The binder covers a patch of strands and a neighbouring helix, along with nearby loop residues, on a glutamine amidotransferase type-2 domain-containing protein from Pseudomonadota. Nothing here is measured in an experiment: structures and binding effects alike are computational predictions.

The target sequence, possibly one domain of the protein: MCGIIGIVSSDQVNHQIYDGLTVLQHRGQHSAGIATCQDQRLFQKKSIGLVRDIFSSEDMQSLIGNIGIGHVRYPTAGSSGLSEAQPFM

The starting binder, an antibody Fv: VH: EVKLEESGGGLVQPGGSMKLSCAASGFTLSDYVMNWVRQSPEKGLEWVAEIQSFLPIVAIYYAESVKERFTILRDDSKSSVYLQMNSLRAEDTGIYYCSRGIEIGGGYLYIAMGVWGAGTTVTVSS VL: DIQMTQSPTSLSASVGETVTITCRTSENVRNYLTWYQQKQGKSPQVLVYNANKLADGVPSRFSGSGSGTQYSLKINSLQPEDFGTYYCQHDYSAQQTFGGGTKLEIK

Predicted structure:
């Protein structure tokens, strides 16, 4: 089972993706990732662990862009994406 | 132990082709940003190509000097990155390094080239 | 492409001195700037990332600073093992570039 969030905004999306992933992540999901895009440049971090343990404030400063996606992974695959305008599923 | 080992360099004529290999060990290749960087006395360090994945997204970038002539490839089953080089020119001569993004706090963040191989030499000469 | 200009091109200093190497960028690279050390005959090694973050295992006498279009690497209390060539690099845009290098020689 996989939770996915996608955000398109006029502002930086990094913190909104973080907050959404914190809500989506269930106990037992053991990985998370955030990718953001600015001027066609992809920035990312992904790791084993909980969202609040993976992404420090310094990591968030490096995840720039007004378009981005995030995911959390559970042992079984499966999730749906959000529409482009919505920050939450 | 994390290691990168380049191979496949050598002498080639202008207009020729060559494929470089980078064997990776000690980490899951698809979790990191991978780069090719070359070095010559004339130009110093010069970034060549990058591949990274946030599956299903794969992002690939090329330096303008090599675009449409070079192709970066990744084979996760062989833990290897390749650089296919076509239409080689004298200015492509140099030592070619494979590099991996730095690991921060047990996670992966694209920001720097933290692990480098020893390099393989490419000489383009008549 | 974002131009990266390092100064000085070469530098001689004595053990125990403090030196500063600068990197000017033609555009704001927003701290997406990395410093590398390359010793003769070896591959580059990362020293500082995100302009001011010390990589694991790098001595604390190294430090990075700057923002916008001007960045610096400072080496306090030079040691004999610090000689070599230092490069800055940005990865703010898809066209990543390196500076021309600064050769540090110890007197």

Binder residues carry H: for the heavy chain or L: for the light chain, and target residues have no prefix. Numbering is sequential along each chain. At the start, CDR-H2 and CDR-H3 lie along the target strand from R41 to S47, while the light chain reaches R41, the helix at E58 and S62, and the loop at I64. This design is the first lead.

H:D31 grazes K46, and L:K53 forms a salt bridge with E58. If we make H:D31N and L:K53N, do we lose predicted affinity?

No, computed affinity is kept, and the lead stays unchanged. H:N31 grazes K46 and E84, L:N53 hydrogen-bonds to E58, and H:L109 loses contact with D59 and L63. The salt bridge to E58 appears replaceable.

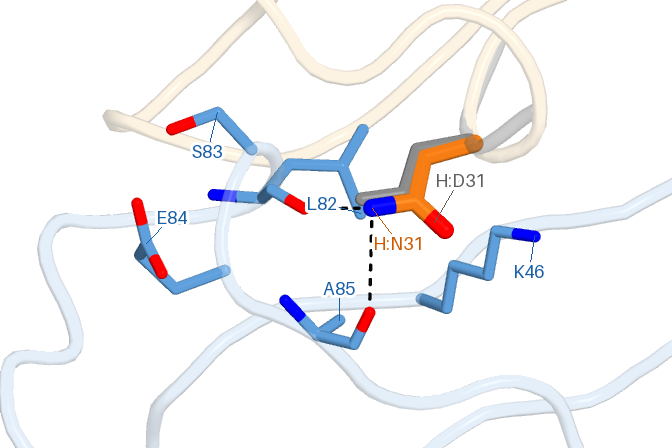
H:D31N near K46 and E84, with the old binder laid onto the new pose, the old side chain gray, the new one orange and target residues blue. Dashes in these pictures mark polar contacts in a single prediction; the text counts only contacts that most of the models share.

H:Q52 rests against L42 and hydrogen-bonds to its backbone and to Q44, while L:Q96 skims R41. Is the variant with H:Q52L and L:Q96W predicted to bind more tightly or more loosely than the current lead?

Far more loosely, by prediction. No reliable pose emerges, so contacts cannot explain the result. Leucine cannot make glutamine's side-chain hydrogen bonds, which may matter, as may the tryptophan's bulk.

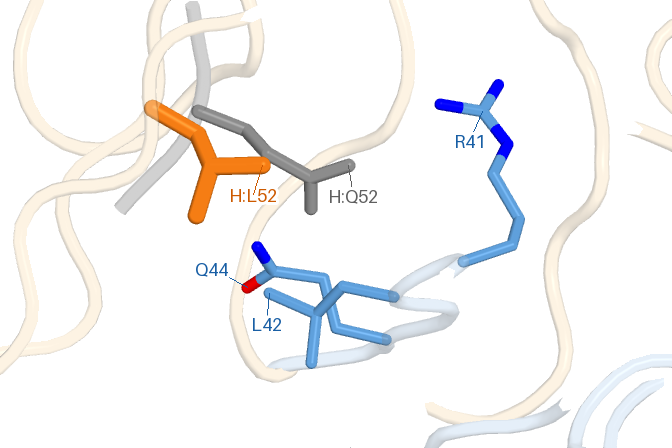
H:Q52L beside R41, L42 and Q44, with the variant laid onto the earlier design's pose.

H:E50 pairs with the charge of R41, H:Q52 bonds to L42 and Q44, H:Y108 leans on K46, and L:S93 grazes R41. Suppose H:E50R, H:Q52H, H:Y108E and L:S93Q were present: would we expect a poorer binder?

Yes, a poorer one is predicted. H:R50 has no stable contact, H:H52 keeps the Q44 bond but loses the one to the L42 backbone, and H:E108 and L:Q93 only brush the target. Placing a positive charge near R41 plausibly contributes, even though L:D91 gains a salt bridge to it.

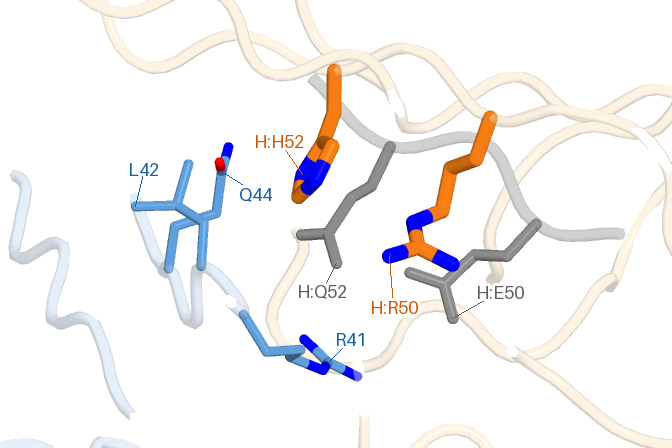
H:Q52H and H:E50R with R41, L42 and Q44.

H:Y108 lies against K46, and L:Q96 hardly reaches R41. True or false: compared with the current lead, H:Y108W with L:Q96M changes predicted binding very little?

True, so the lead stands. H:W108 still lies against K46 and L:M96 settles against R41, but light-chain packing with I64 and E58 is lost. These changes may offset one another.

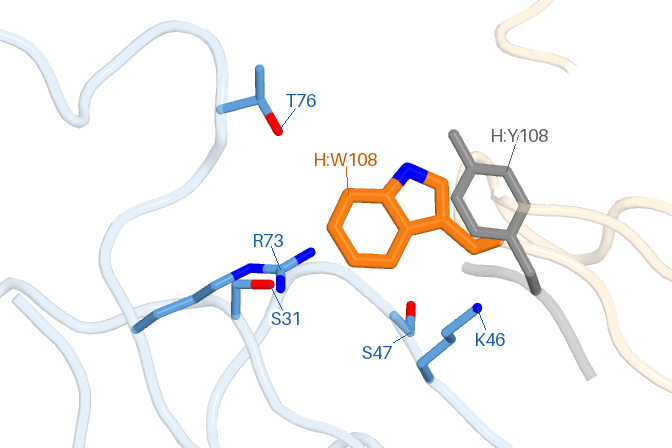
H:Y108W near K46 and S47, with the old binder laid onto the new pose.

H:P56 and H:Y110 have no stable target contact, H:Y108 leans on K46, and L:A94 skims R41. If we make H:P56I, H:Y108Q, H:Y110N and L:A94S, do we lose predicted affinity?

No, a gain is predicted, and all these edits enter the current lead. H:Q108 makes a backbone-to-backbone hydrogen bond with K46, H:N110 meets Q44, and H:L55 now reaches H71. H:I56 and L:S94 add no contact. Smaller side chains may let CDR-H3 fit the strand more closely, though no single edit can take the credit.

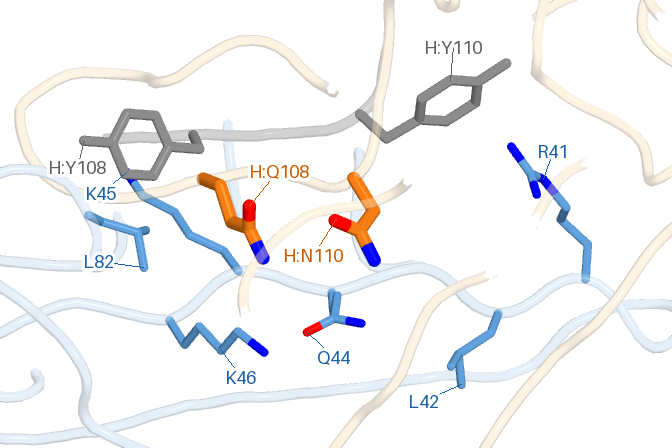
H:Y108Q and H:Y110N with Q44, K45 and K46.

L:Y32 sits against F43, S62 and I64 and hydrogen-bonds to the S62 backbone, while L:Y92 touches I64 and bonds to Q38. Is the variant with L:Y32F and L:Y92F expected to bind more tightly or more loosely than the current lead?

More tightly, by prediction, and both edits carry forward. Both hydrogen bonds vanish with the hydroxyls, but the rings keep their packing. The nonpolar F43 and I64 patch may suit plain rings because a partly buried hydroxyl does not always repay the cost of leaving water.

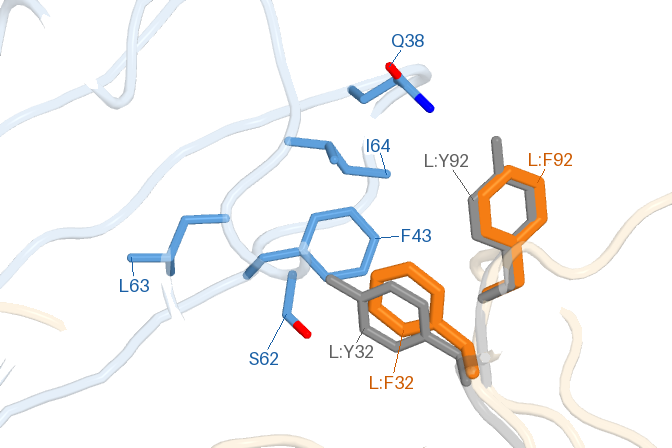
L:Y32F and L:Y92F with Q38, F43, S62 and I64.

In the current lead, H:L109 touches K45 and L:K53 touches E58. Suppose H:L109F and L:K53R were present: would we expect a poorer binder?

No, a better one is predicted, and it becomes the current lead. H:F109 spans Q44, K45, D59 and S62, and L:R53 forms a salt bridge with D59. The ring probably fills the space between strand and helix more fully, although its effect cannot be separated from the arginine's.

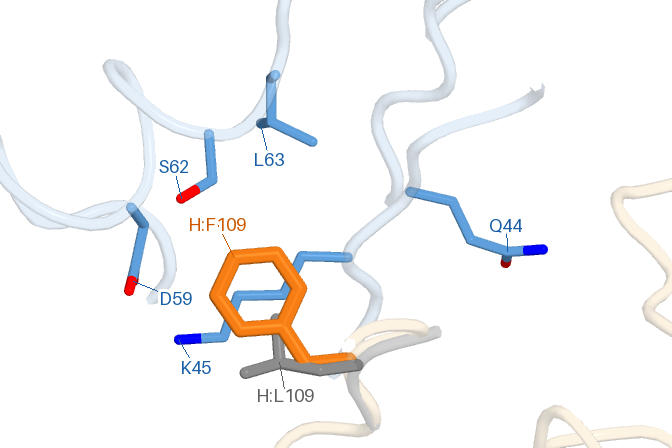
H:L109F among Q44, K45, D59 and S62.

H:F54 nestles among G33, I34, A35, Q44, I69 and H71. H:L55 touches H71, H:G106 grazes S47, and H:N110 now hydrogen-bonds to the backbone of L42 and Q44. True or false: together, H:F54W, H:L55V, H:G106L and H:N110I change predicted binding very little?

False; modelled binding deteriorates sharply. H:W54 loses I69, H:V55 loses H71, and H:I110 has no stable contact. A backbone bond from H:L106 to S47 and a salt bridge from H:D31 to K46 do not compensate. Losing the asparagine's bonds and crowding the H:F54 site are both plausible causes.

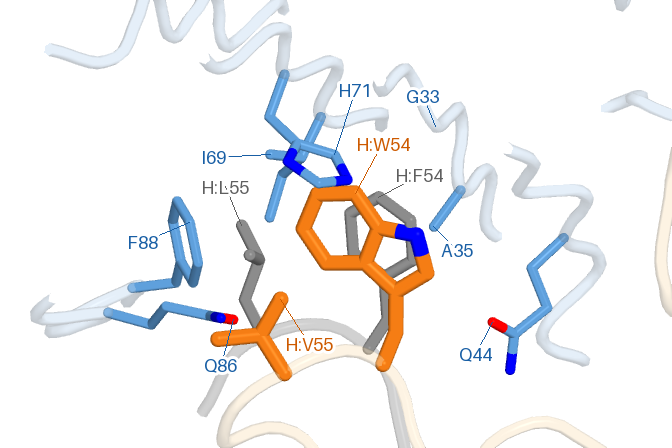
H:F54W and H:L55V with A35, Q44, I69, H71 and F88.

H:Q52 hydrogen-bonds to Q44 and the L42 backbone, and L:S93 brushes R41. If we make H:Q52I and L:S93T, do we lose predicted affinity?

Yes, computed affinity falls. H:I52 touches L42 and Q44 without bonding to either, H:A59 leaves L42, and L:T93 still only brushes R41. The missing hydrogen bonds are the likeliest cause.

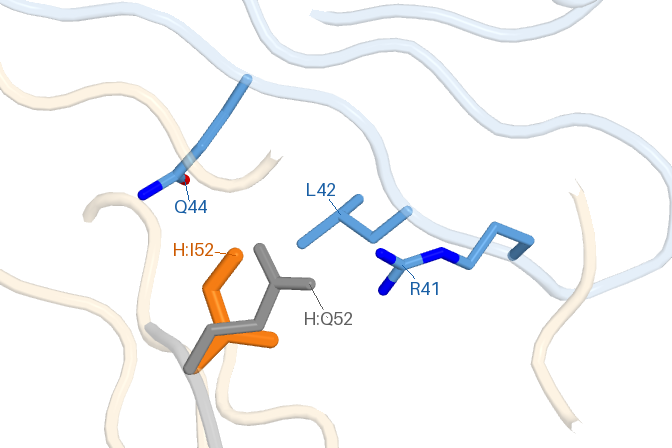
H:Q52I with R41, L42 and Q44.

H:Q52 and H:N110 both bond to L42 and Q44, H:F109 bridges strand and helix, and H:I102 has no stable contact. Is the variant with H:Q52N, H:I102F, H:F109L and H:N110S predicted to bind more tightly or more loosely than the current lead?

Much more loosely, in the model. The pose shifts: H:N52 retains only the Q44 bond, H:S110 disengages, H:L109 touches only E58, and H:F102 grazes R41. Polarity alone seems insufficient along this strand, where shorter side chains may fail to reach the backbone.

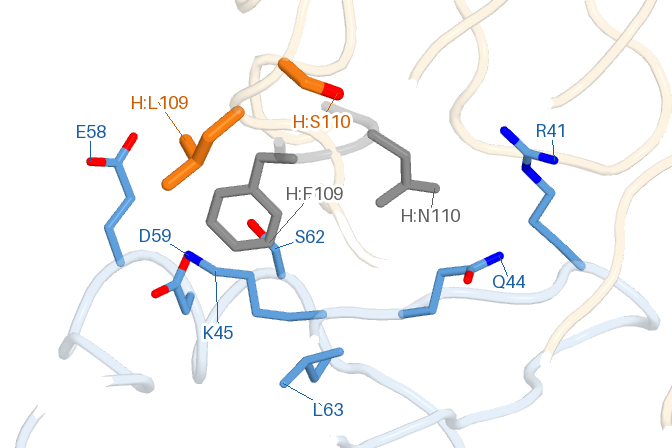
H:F109L and H:N110S with Q44, K45, E58, D59 and S62.

The H:S53 backbone bonds to Q44 and K46, H:F54 and H:L55 meet at H71, and H:G106 skims S47. Suppose H:S53G, H:F54Y, H:L55G and H:G106Y were present: would we expect a poorer binder?

Yes, a far poorer one is predicted. In a shifted pose, neither new glycine holds the target, H:Y54 contacts only K46, H:Y106 grazes K45, and the H:E50 salt bridge breaks. The glycines may loosen CDR-H2, and the added hydroxyl may fit the ring's former site badly.

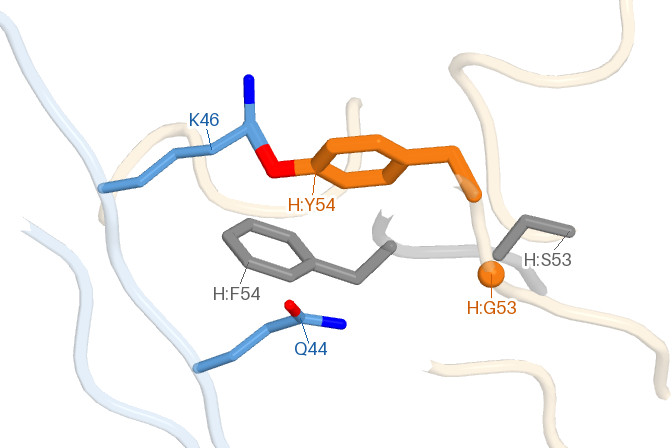
H:F54Y and H:S53G near Q44 and K46, with the old binder laid onto the new pose.

H:Q52 bonds to L42 and Q44, H:Q108 pairs with the K46 backbone, H:F109 spans strand and helix, and L:F32 covers F43, S62 and I64. True or false: combining H:Q52I, H:Q108Y, H:F109L and L:F32Y changes predicted binding very little?

False; computed binding deteriorates greatly. H:I52 makes no hydrogen bonds and H:L109 retains only K45, both likely costs. H:Y108 keeps the backbone pairing, which therefore does not require glutamine. L:Y32 regains its bond to S62 without rescuing the variant.

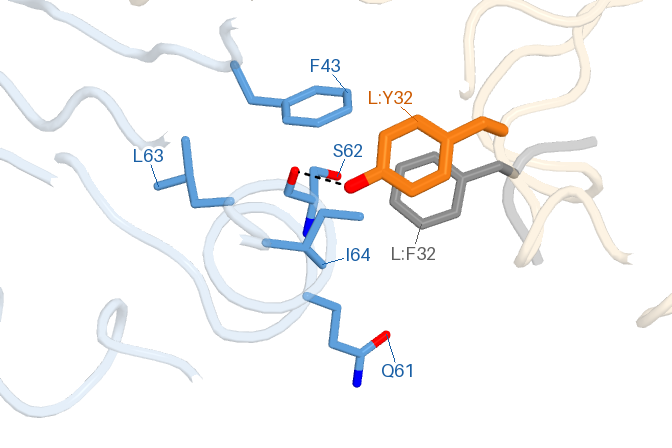
L:F32Y with F43, S62 and I64.

H:F54 lies on the strands around A35, I69 and H71, and H:N110 bonds to the backbone of L42 and Q44. If we make just H:F54W and H:N110I, do we lose predicted affinity?

Yes, modelled affinity falls steeply. H:W54 keeps the old contacts and adds K46 and G70, while H:I110 rests against F43 and Q44 without hydrogen bonds. Isoleucine may leave buried backbone groups unpartnered, or the larger ring may fit awkwardly despite touching more.

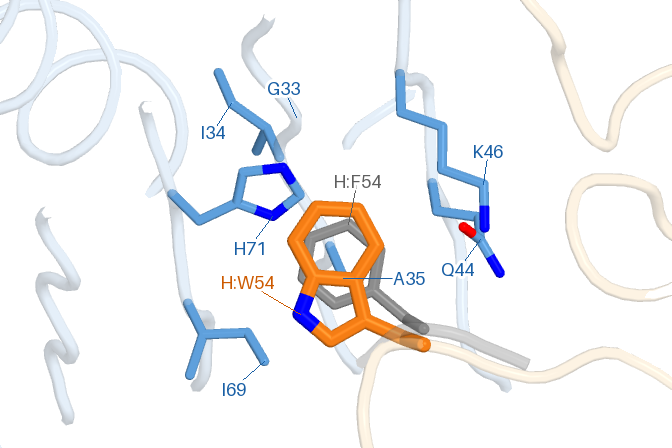
H:F54W among G33, I34, A35, I69 and H71.

H:F54 covers the site around A35, L:F32 and L:F92 share I64, and L:N50 hydrogen-bonds to S62. Is the variant with H:F54G, L:F32I, L:N50K and L:F92M expected to bind more tightly or more loosely than the current lead?

Far more loosely, by prediction. H:G54 has no stable contact and L:I32 loses I64, although L:M92 keeps it and L:K50 forms a salt bridge with D59. Emptying the H:F54 site probably costs more than new charge pairs return.

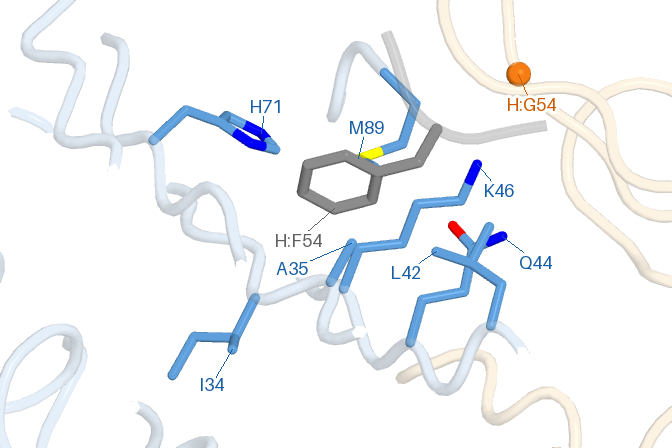
H:F54G with I34, A35, Q44 and H71.

H:G106 only brushes S47, as L:S93 does R41. Suppose H:G106S and L:S93N were present: would we expect a poorer binder?

Yes, a poorer one is predicted. H:S106 gains hydrogen bonds to S47 and L:N93 still brushes R41, so the contacts do not explain the decline. Glycine may allow a loop shape that other residues strain.

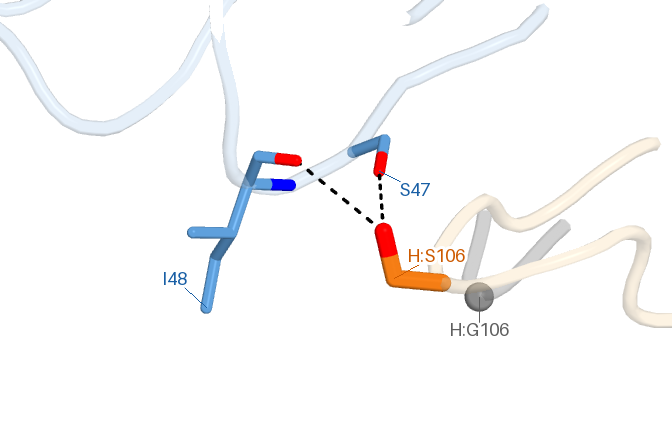
H:G106S beside S47 and I48.

H:E50 pairs with R41, H:F54 and H:L55 lie against H71, and H:F109 links strand and helix. True or false: H:E50P, H:F54I, H:L55V and H:F109N together change predicted binding very little?

False; modelled binding deteriorates severely. There is no trustworthy pose from which to read contacts, but removing a salt bridge and both well-packed rings at once is a plausible cause.

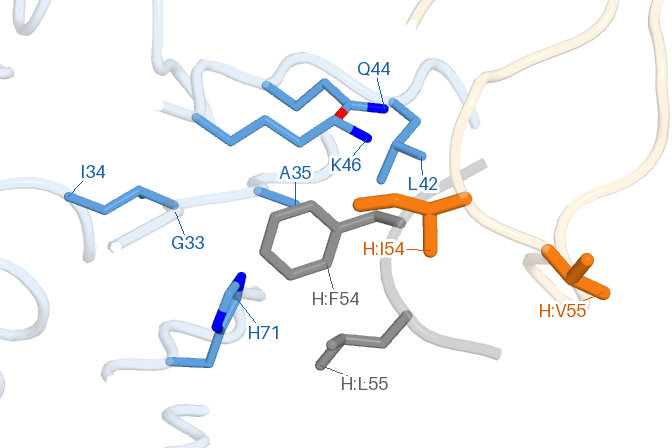
H:F54I and H:L55V near A35, Q44 and H71, with the variant laid onto the earlier design's pose.

H:A59 rests on L42 and L:F92 on I64, while H:I104 skims K45 and L:S93 skims R41. If we make H:A59L, H:I104L, L:F92L and L:S93G, do we lose predicted affinity?

Yes, computed affinity falls. L:L92 merely grazes F43 and I64, and H:L104 and L:G93 remain marginal. H:L59 still touches L42, but H:Q52 loses its bond to that backbone. Thinner packing at I64 and crowding near L42 may both contribute.

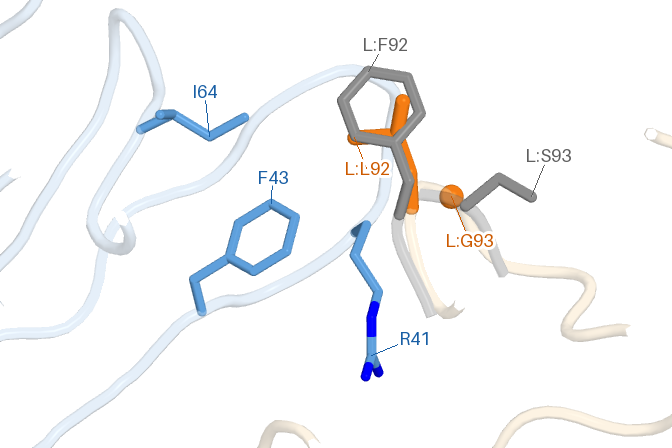
L:F92L and L:S93G near R41, F43 and I64, with the old binder laid onto the new pose.

The best design overall carries H:P56I, H:Y108Q, H:L109F, H:Y110N, L:Y32F, L:K53R, L:Y92F and L:A94S. Its interface is confidently modelled, and it is predicted to bind far better than the starting binder.

Its sequence: VH: EVKLEESGGGLVQPGGSMKLSCAASGFTLSDYVMNWVRQSPEKGLEWVAEIQSFLIIVAIYYAESVKERFTILRDDSKSSVYLQMNSLRAEDTGIYYCSRGIEIGGGQFNIAMGVWGAGTTVTVSS VL: DIQMTQSPTSLSASVGETVTITCRTSENVRNFLTWYQQKQGKSPQVLVYNANRLADGVPSRFSGSGSGTQYSLKINSLQPEDFGTYYCQHDFSSQQTFGGGTKLEIK

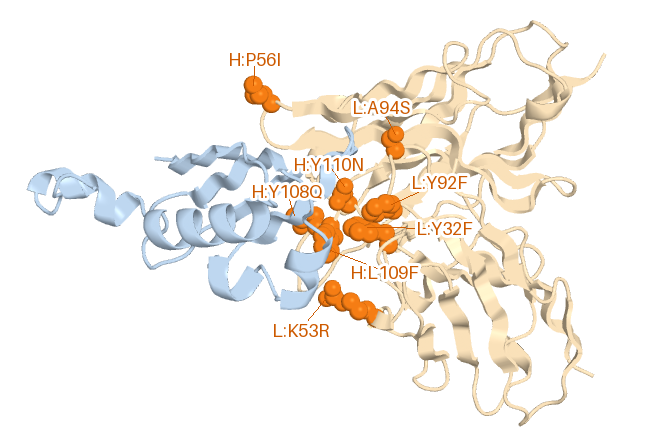
The whole final complex, with the target pale blue, the binder pale orange and side chains that differ from the start as orange spheres.

The predictions favor a binder that meets the strand from R41 to K46 with polar partners. That means the amide side chains of H:Q52 and H:N110 for L42 and Q44, the acid of H:E50 for R41, and supporting hydrogen bonds from H:Y61 and the backbones of H:S53, H:Q108 and L:D91. Around this core they favor phenylalanine rings: H:F54 on the strands near A35, I69 and H71, H:F109 between strand and helix, and L:F32 and L:F92 on the F43 and I64 patch. L:R53 adds a positive partner for D59.

Because the edits come in groups, these single-position preferences are inferences. With that caution, the predictions favor keeping H:G106 and H:A59 small, and avoiding nonpolar or shorter replacements for H:Q52 and H:N110, a charge reversal at H:E50, any of the tested substitutes for H:F54, and smaller side chains in place of the other rings.